The target is Toxin HicA from the Parcubacteria group.

Target sequence: MPKKLSNWVFRDVVGFLKAHGFGLHRVRGSEHFYKGVYGGEQRLVSVPFHGSKPIKPGTIKSIIVQSGIPETEWRADK

Starting minibinder: MTKQQRLEFLSDIIIRYQEGEASSEDIEILIRMLRELKARRPRYAREADELIEILRQGRELSDEEISRLNELIEEYVELQ

Backbone model:
Amino acid sequence: MPKKLSNWVFRDVVGFLKAHGFGLHRVRGSEHFYKGVYGGEQRLVSVPFHGSKPIKPGTIKSIIVQSGIPETEWRADK
Amino acid sequence: MTKQQRLEFLSDIIIRYQEGEASSEDIEILIRMLRELKARRPRYAREADELIEILRQGRELSDEEISRLNELIEEYVELQ
């Protein structure tokens, strides 16, 4: 059953990125930049941290695009 | 430890702190880092002192305080 993305918090996003070999590259302000490789291409993903609040849906979509990891994988059961 | 590993280590502590999951040891690590940064980069002394006081109180950081603390851990890992 696909996982709902609308309630993802910072740790959900970071956990998924780390599971795909991404690592923390840089922190600037609230933005945590995760770097990794997907599909043979280097990716840089900016993930904002604002405490335990869910990440806004528009931000989730931007993160998915930056990662290069298909949305279906983000939604897939682990 | 690489610079990226040190950064991730400190960043994880800040995240645990805001989630209410930081141990007393976690908080002491942040305080020691801020004291070292203050000593080696006096321009950060005011920000470091303010953040140390908040960490000792154990209260939740505001978004602005998180941003400041993130900037300071970036500066700190560059010293190593």

Every structure and outcome here is a computed prediction, and nothing has been measured.

## Design 1: Leu7Pro

Q: The binder's Leu7, in helix 1, rests against target Leu24, Arg26 and Val27. Does Leu7Pro give the target a stronger partner than the starting baseline?

A: No, a far weaker one is predicted, with no reliable placement. Proline probably disturbs the helix while giving up leucine's packing.

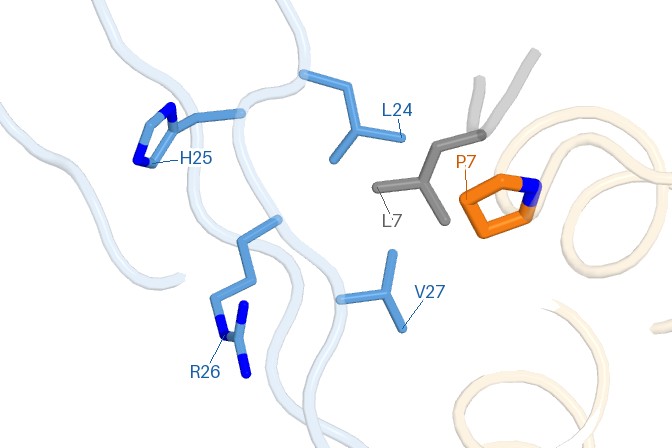
Leu7Pro, with the old side chain gray, the new one orange, and target Leu24, His25, Arg26 and Val27 blue. Here and below, any dashes link polar atoms that lie close in one sampled model; the text follows the consensus of the predictions, so the two can differ.

## Design 2: Glu74Phe

Q: In helix 4, binder Glu74 touches target Val27 and hydrogen-bonds to its backbone. Does binding get worse or better with Glu74Phe?

A: Much worse, by prediction, and no convincing complex forms. A phenyl ring cannot make that hydrogen bond, which may explain the loss.

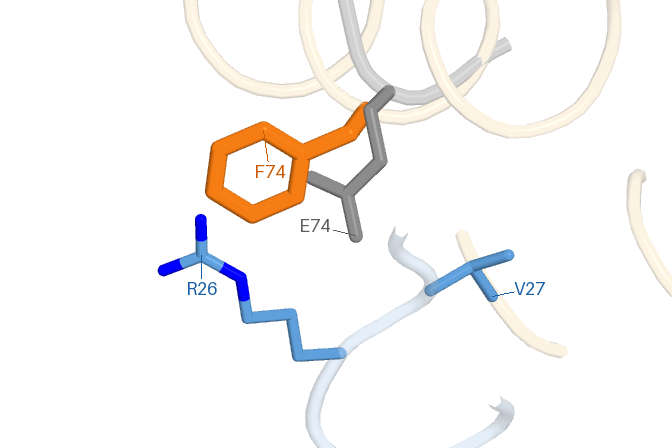
Glu74Phe with target Arg26 and Val27.

## Design 3: Glu74Lys

Q: Glu74Lys reverses the charge at that same contact with target Val27. Should it bind worse than the baseline?

A: Yes, it is predicted to bind far worse, and its position is uncertain. Though polar, lysine presumably cannot replace glutamate as a hydrogen-bond acceptor.

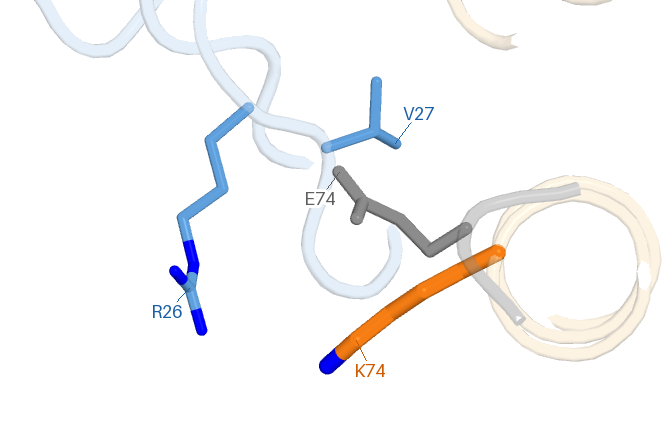
Glu74Lys with target Arg26 and Val27.

## Design 4: Arg16Gln

Q: Binder Arg16, in helix 1, only grazes target Arg11. Does Arg16Gln weaken binding?

A: No, predicted binding looks unaffected, so the baseline stays. Glutamine makes the same glancing contact, suggesting that neither side chain contributes much.

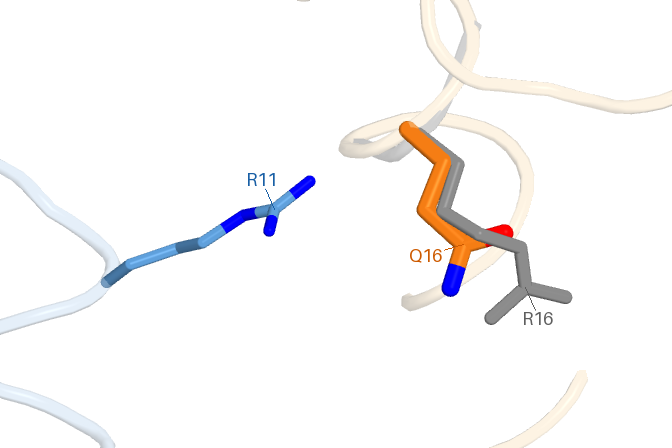
Arg16Gln with target Arg11.

## Design 5: Ser11Tyr

Q: Binder Ser11, in helix 1, hydrogen-bonds to target His32. Does Ser11Tyr compromise binding?

A: Yes, severely in the prediction, which finds no dependable arrangement. Tyrosine keeps a hydroxyl, but its ring probably cannot fit where serine does.

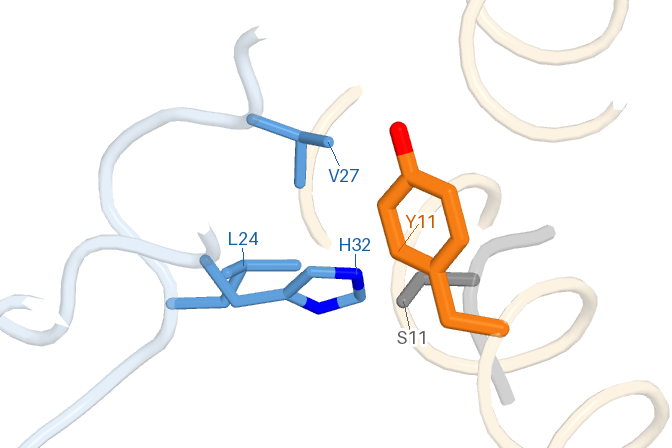
Ser11Tyr with target Leu24, Val27 and His32.

## Design 6: Glu71Asn

Q: Binder Glu71, in helix 4, has no lasting contact with the target. Does Glu71Asn make a stronger partner?

A: Yes, a stronger one is predicted, and it becomes the baseline. Asn71 hydrogen-bonds to the backbone of Gly29 in a target loop. That gain seems to outweigh a lost salt bridge between binder Asp12 and target Lys18.

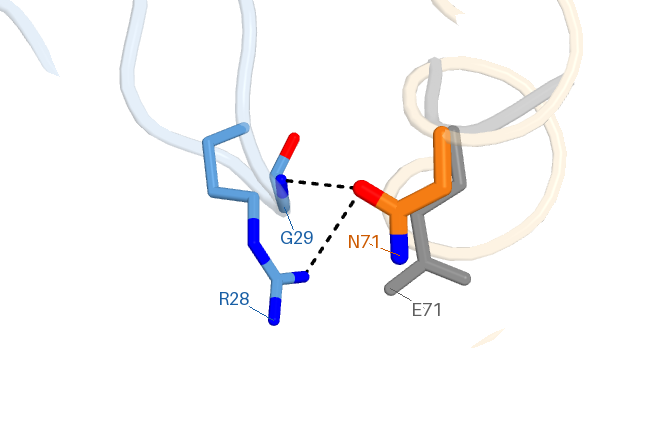
Glu71Asn with target Arg28 and Gly29.

## Design 7: Leu7Trp

Q: Leu7Trp enlarges the binder residue lying against target Leu24, Arg26 and Val27. Does binding get worse or better?

A: Worse, the prediction says. The binder sits differently, with Trp7 against target Arg26 and Arg28. The broad ring apparently fits poorly in leucine's place.

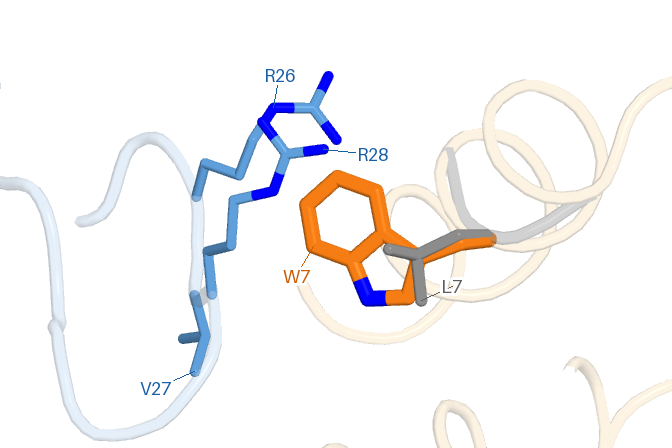
Leu7Trp with target Arg26, Val27 and Arg28, the old binder laid onto the new pose.

## Design 8: Glu21Asp

Q: Glu21, in a binder loop, just brushes target Arg11. Should Glu21Asp bind worse than the baseline?

A: No, it is expected to bind about the same, and the change is not kept. Aspartate preserves both the charge and the faint contact, so length seems unimportant here.

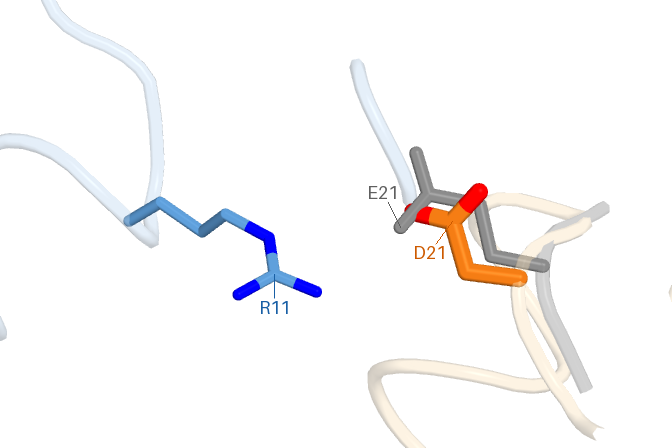
Glu21Asp with target Arg11.

## Design 9: Leu7Phe

Q: Leu7Phe puts a smaller ring than tryptophan's where the binder meets target Leu24, Arg26 and Val27. Does it weaken binding?

A: Yes, predicted binding falls sharply, with no trustworthy placement. This patch seems to prefer leucine's branched shape, though the contacts do not explain why phenylalanine fares worse than tryptophan.

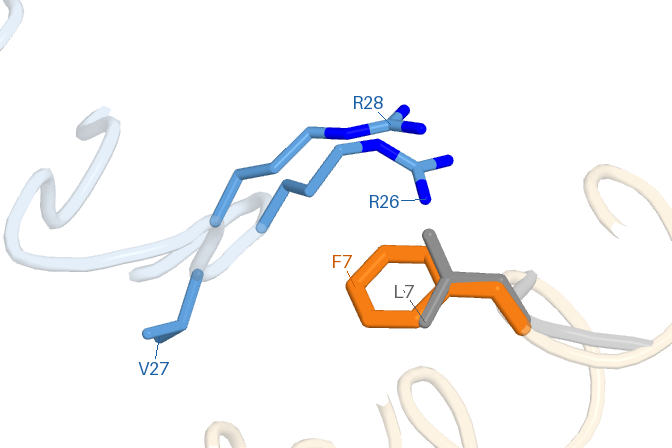
Leu7Phe with target Arg26, Val27 and Arg28, the old binder overlaid on the new pose.

## Design 10: Phe9Arg, Ile15Glu, Leu55Met, Asp63Glu

Q: Binder Ile15 contacts target Phe10 and Phe49, and binder Asp63 contacts target His50. The binder's Phe9 (helix 1) and Leu55 (helix 3) make no consistent contact. Do Phe9Arg, Ile15Glu, Leu55Met and Asp63Glu together compromise binding?

A: Yes, the predicted loss is large, and the complex is unresolved. Placing Glu15's charge against two aromatic rings is a plausible cause, but no change is tested alone.

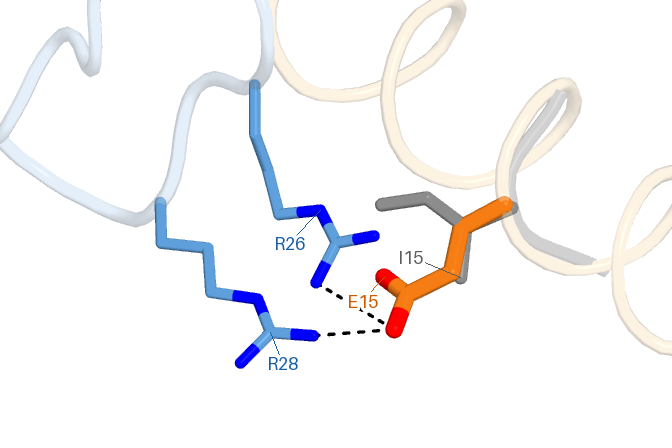
Ile15Glu with target Arg26 and Arg28, the old binder laid onto the new pose.

## Design 11: Asn71Tyr

Q: Binder Asn71 hydrogen-bonds to the backbone of target Gly29. Does Asn71Tyr give the target a stronger partner?

A: No, a weaker one is predicted. Tyr71 finds no steady contact, and binder Leu7 and Glu19 lose their packing against target Val27 and Arg11, respectively. Binder Asp63 gains a hydrogen bond to target His50, and binder Ile73 meets target Val27, but these apparently cannot compensate.

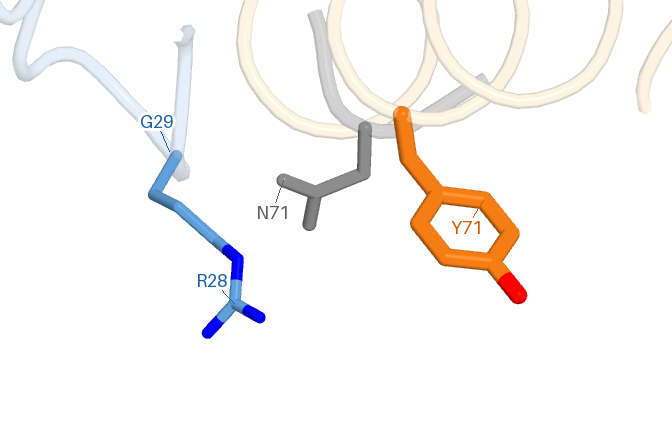
Asn71Tyr with target Arg28 and Gly29.

## Design 12: Glu74Leu

Q: Binder Glu74 still hydrogen-bonds to the backbone of target Val27. Does binding get worse or better with Glu74Leu?

A: Far worse, as modelled, with no clear docking position. Leucine could pack against valine but, like phenylalanine and lysine, has no side-chain acceptor, which points to the hydrogen bond as the need.

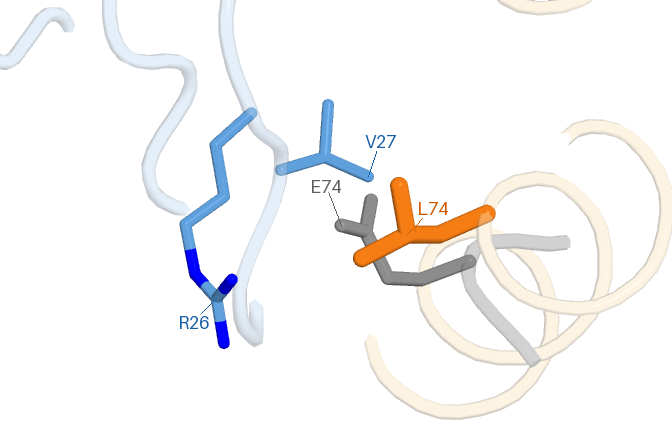
Glu74Leu with target Arg26 and Val27.

## Design 13: Gln18Gly

Q: Binder Gln18, in helix 1, leans on target Phe49. Should Gln18Gly, which removes the side chain, bind worse than the baseline?

A: No, it is predicted to bind far better and becomes the baseline. Gly18 only skims target Phe49, Gly51 and Ser52. However, binder Glu19 now meets Phe49, binder Glu74 meets target Arg26, and binder Gln4 hydrogen-bonds to target Leu24's backbone. Removing bulk beside this target loop may let both helices settle better.

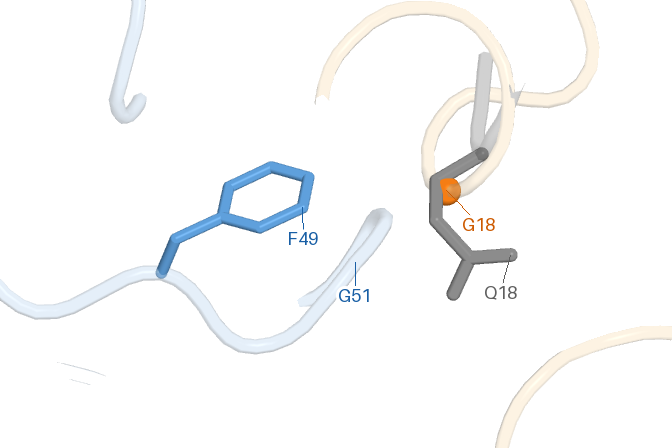
Gln18Gly with target Phe49 and Gly51.

## Design 14: Ile14Gly, Ile15Val, Ser67Ala, Glu74Gln

Q: In binder helix 1, Ile14 grazes target Phe49, while Ile15 contacts target Phe10 and Phe49. In helix 4, Ser67 touches target Gly29 and hydrogen-bonds to target Ser30's backbone, while Glu74 engages target Arg26 and Val27. Do Ile14Gly, Ile15Val, Ser67Ala and Glu74Gln together weaken binding?

A: No, they strengthen predicted binding, and all four join the baseline. Gly14 and Val15 keep their predecessors' contacts, and Ala67 keeps only Gly29. Gln74 retains the Arg26 contact and the backbone bond to Val27, suggesting that a neutral acceptor suffices. Binder Glu19 stops packing against target Arg11. These contacts do not explain the gain, and no single change can be credited.

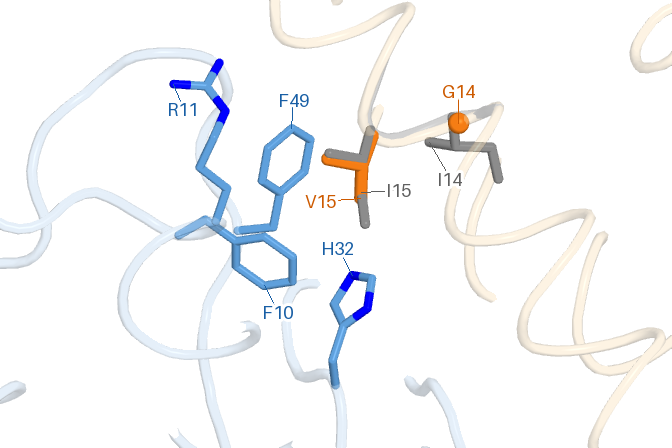
Ile15Val and Ile14Gly with target Phe10, Arg11, His32 and Phe49.

## Design 15: Asp12Gln

Q: Binder Asp12, in helix 1, now scarcely reaches target Lys18. Does Asp12Gln compromise binding?

A: Yes, computed binding suffers greatly. Gln12 brushes target Tyr34, binder Ser11 loses its bond to target His32, and binder Gln74 leaves target Arg26. Aspartate's charge may help orient the helix even without close contact.

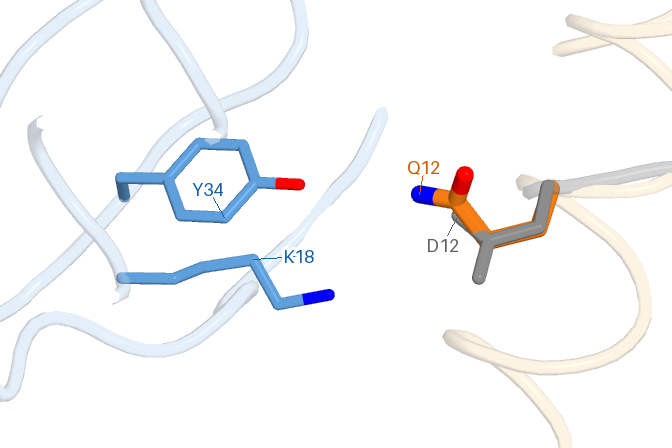
Asp12Gln with target Lys18 and Tyr34.

## Design 16: Gln4His, Gly18Lys, Asp63Leu, Ala67Phe

Q: Binder Gln4 hydrogen-bonds to target Leu24's backbone, binder Gly18 skims the target's Phe49 loop, and binder Ala67 touches target Gly29. Binder Asp63 packs and hydrogen-bonds with target His50 and forms a salt bridge with target Lys53. Do Gln4His, Gly18Lys, Asp63Leu and Ala67Phe make a stronger partner?

A: No, a much weaker one is predicted, without a credible complex. Lost polar contacts and crowding could both contribute, but their effects cannot be separated.

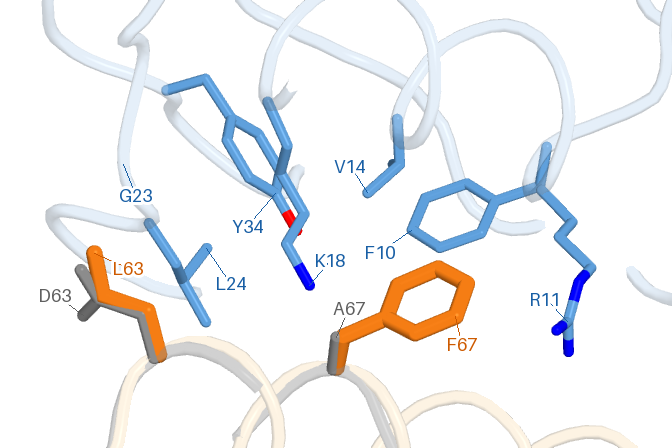
Ala67Phe and Asp63Leu with target residues including Phe10, Lys18, Leu24 and Tyr34, the old binder overlaid on the new pose.

## Design 17: Glu8Arg

Q: Binder Glu8, in helix 1, forms a salt bridge with target Lys18 and touches target Leu24. Does binding get worse or better with Glu8Arg?

A: Much worse, by prediction. Arg8 holds no stable contact and the binder shifts, costing its Glu19 a salt bridge to target Arg11 and its Gln74 the contact with target Arg26. Repulsion from Lys18 is a likely cause.

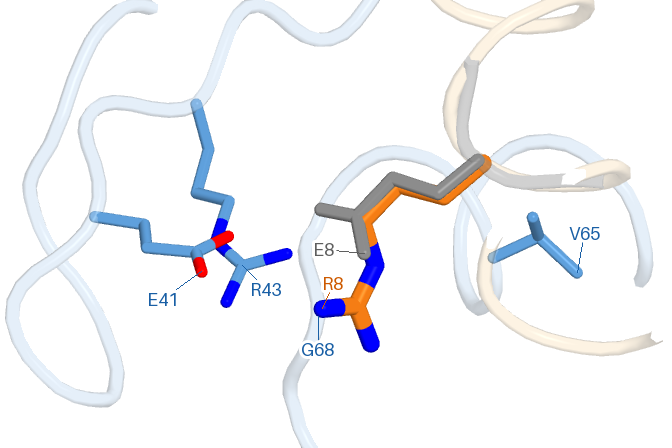
Glu8Arg with target Glu41, Arg43, Val65 and Gly68, the old binder laid onto the new pose.

## Design 18: Gly18Phe

Q: Binder Gly18 hardly contacts target Phe49, Gly51 and Ser52. Should Gly18Phe bind worse than the baseline?

A: Yes, far worse binding is expected. Phe18 presses against target Phe49, His50 and Gly51, but the binder shifts, taking its Glu19 off Phe49 and its Ile66 off His50. The ring probably wedges the partners out of alignment.

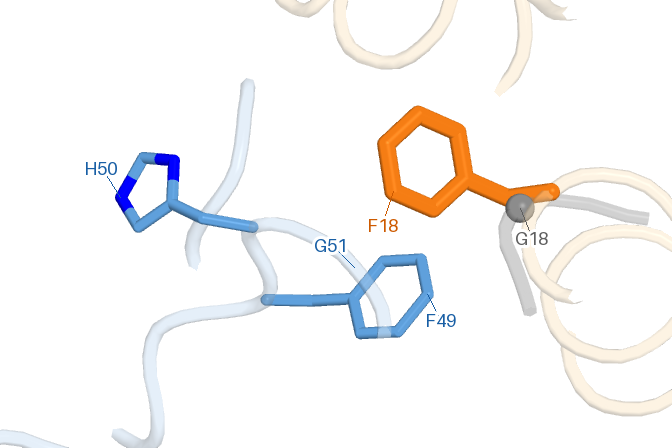
Gly18Phe with target Phe49, His50 and Gly51.

## What the predictions favor

Design 14 is the best overall and is predicted to bind far better than the start. It carries Ile14Gly, Ile15Val, Gln18Gly, Ser67Ala, Glu71Asn and Glu74Gln.

Final sequence: MTKQQRLEFLSDIGVRYGEGEASSEDIEILIRMLRELKARRPRYAREADELIEILRQGRELSDEEIARLNNLIQEYVELQ

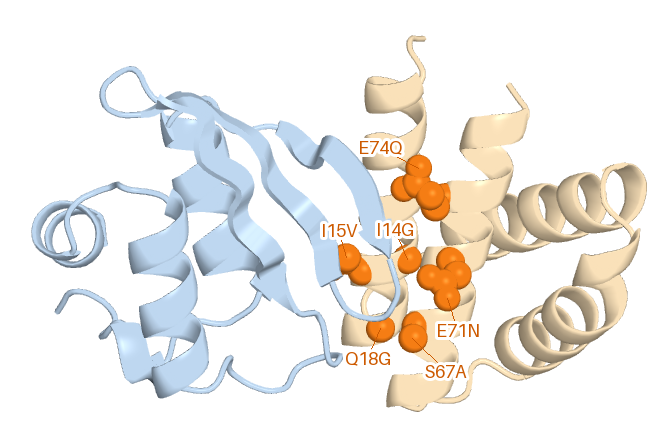
The final complex, with the target pale blue, the binder pale orange and side chains that differ from the start as orange spheres.

On binder helix 1, the predictions favor Leu7 against target Leu24, Arg26 and Val27, a small hydrogen-bonding Ser11 at target His32, and valine or isoleucine at 15 against target Phe10 and Phe49. Glycine at 18 appears to leave room for the Phe49 loop. Acidic binder residues suit the target's positive charges, with 8 and 12 near its Lys18, 19 and 21 near its Arg11, and 63 near its Lys53.

On helix 4, Ile66 covers target Phe49 and His50, and Ala67 sits against target Gly29. Binder amides suit the exposed target backbone: Asn70 and Asn71 bond to Gly29, Gln74 to Val27 and, from helix 1, Gln4 to Leu24.

The predictions argue against proline or aromatic rings at binder position 7, bulky rings at 11, 18 or 71, giving up the negative charge at 8 or 12, and side chains at 74 that cannot accept a hydrogen bond.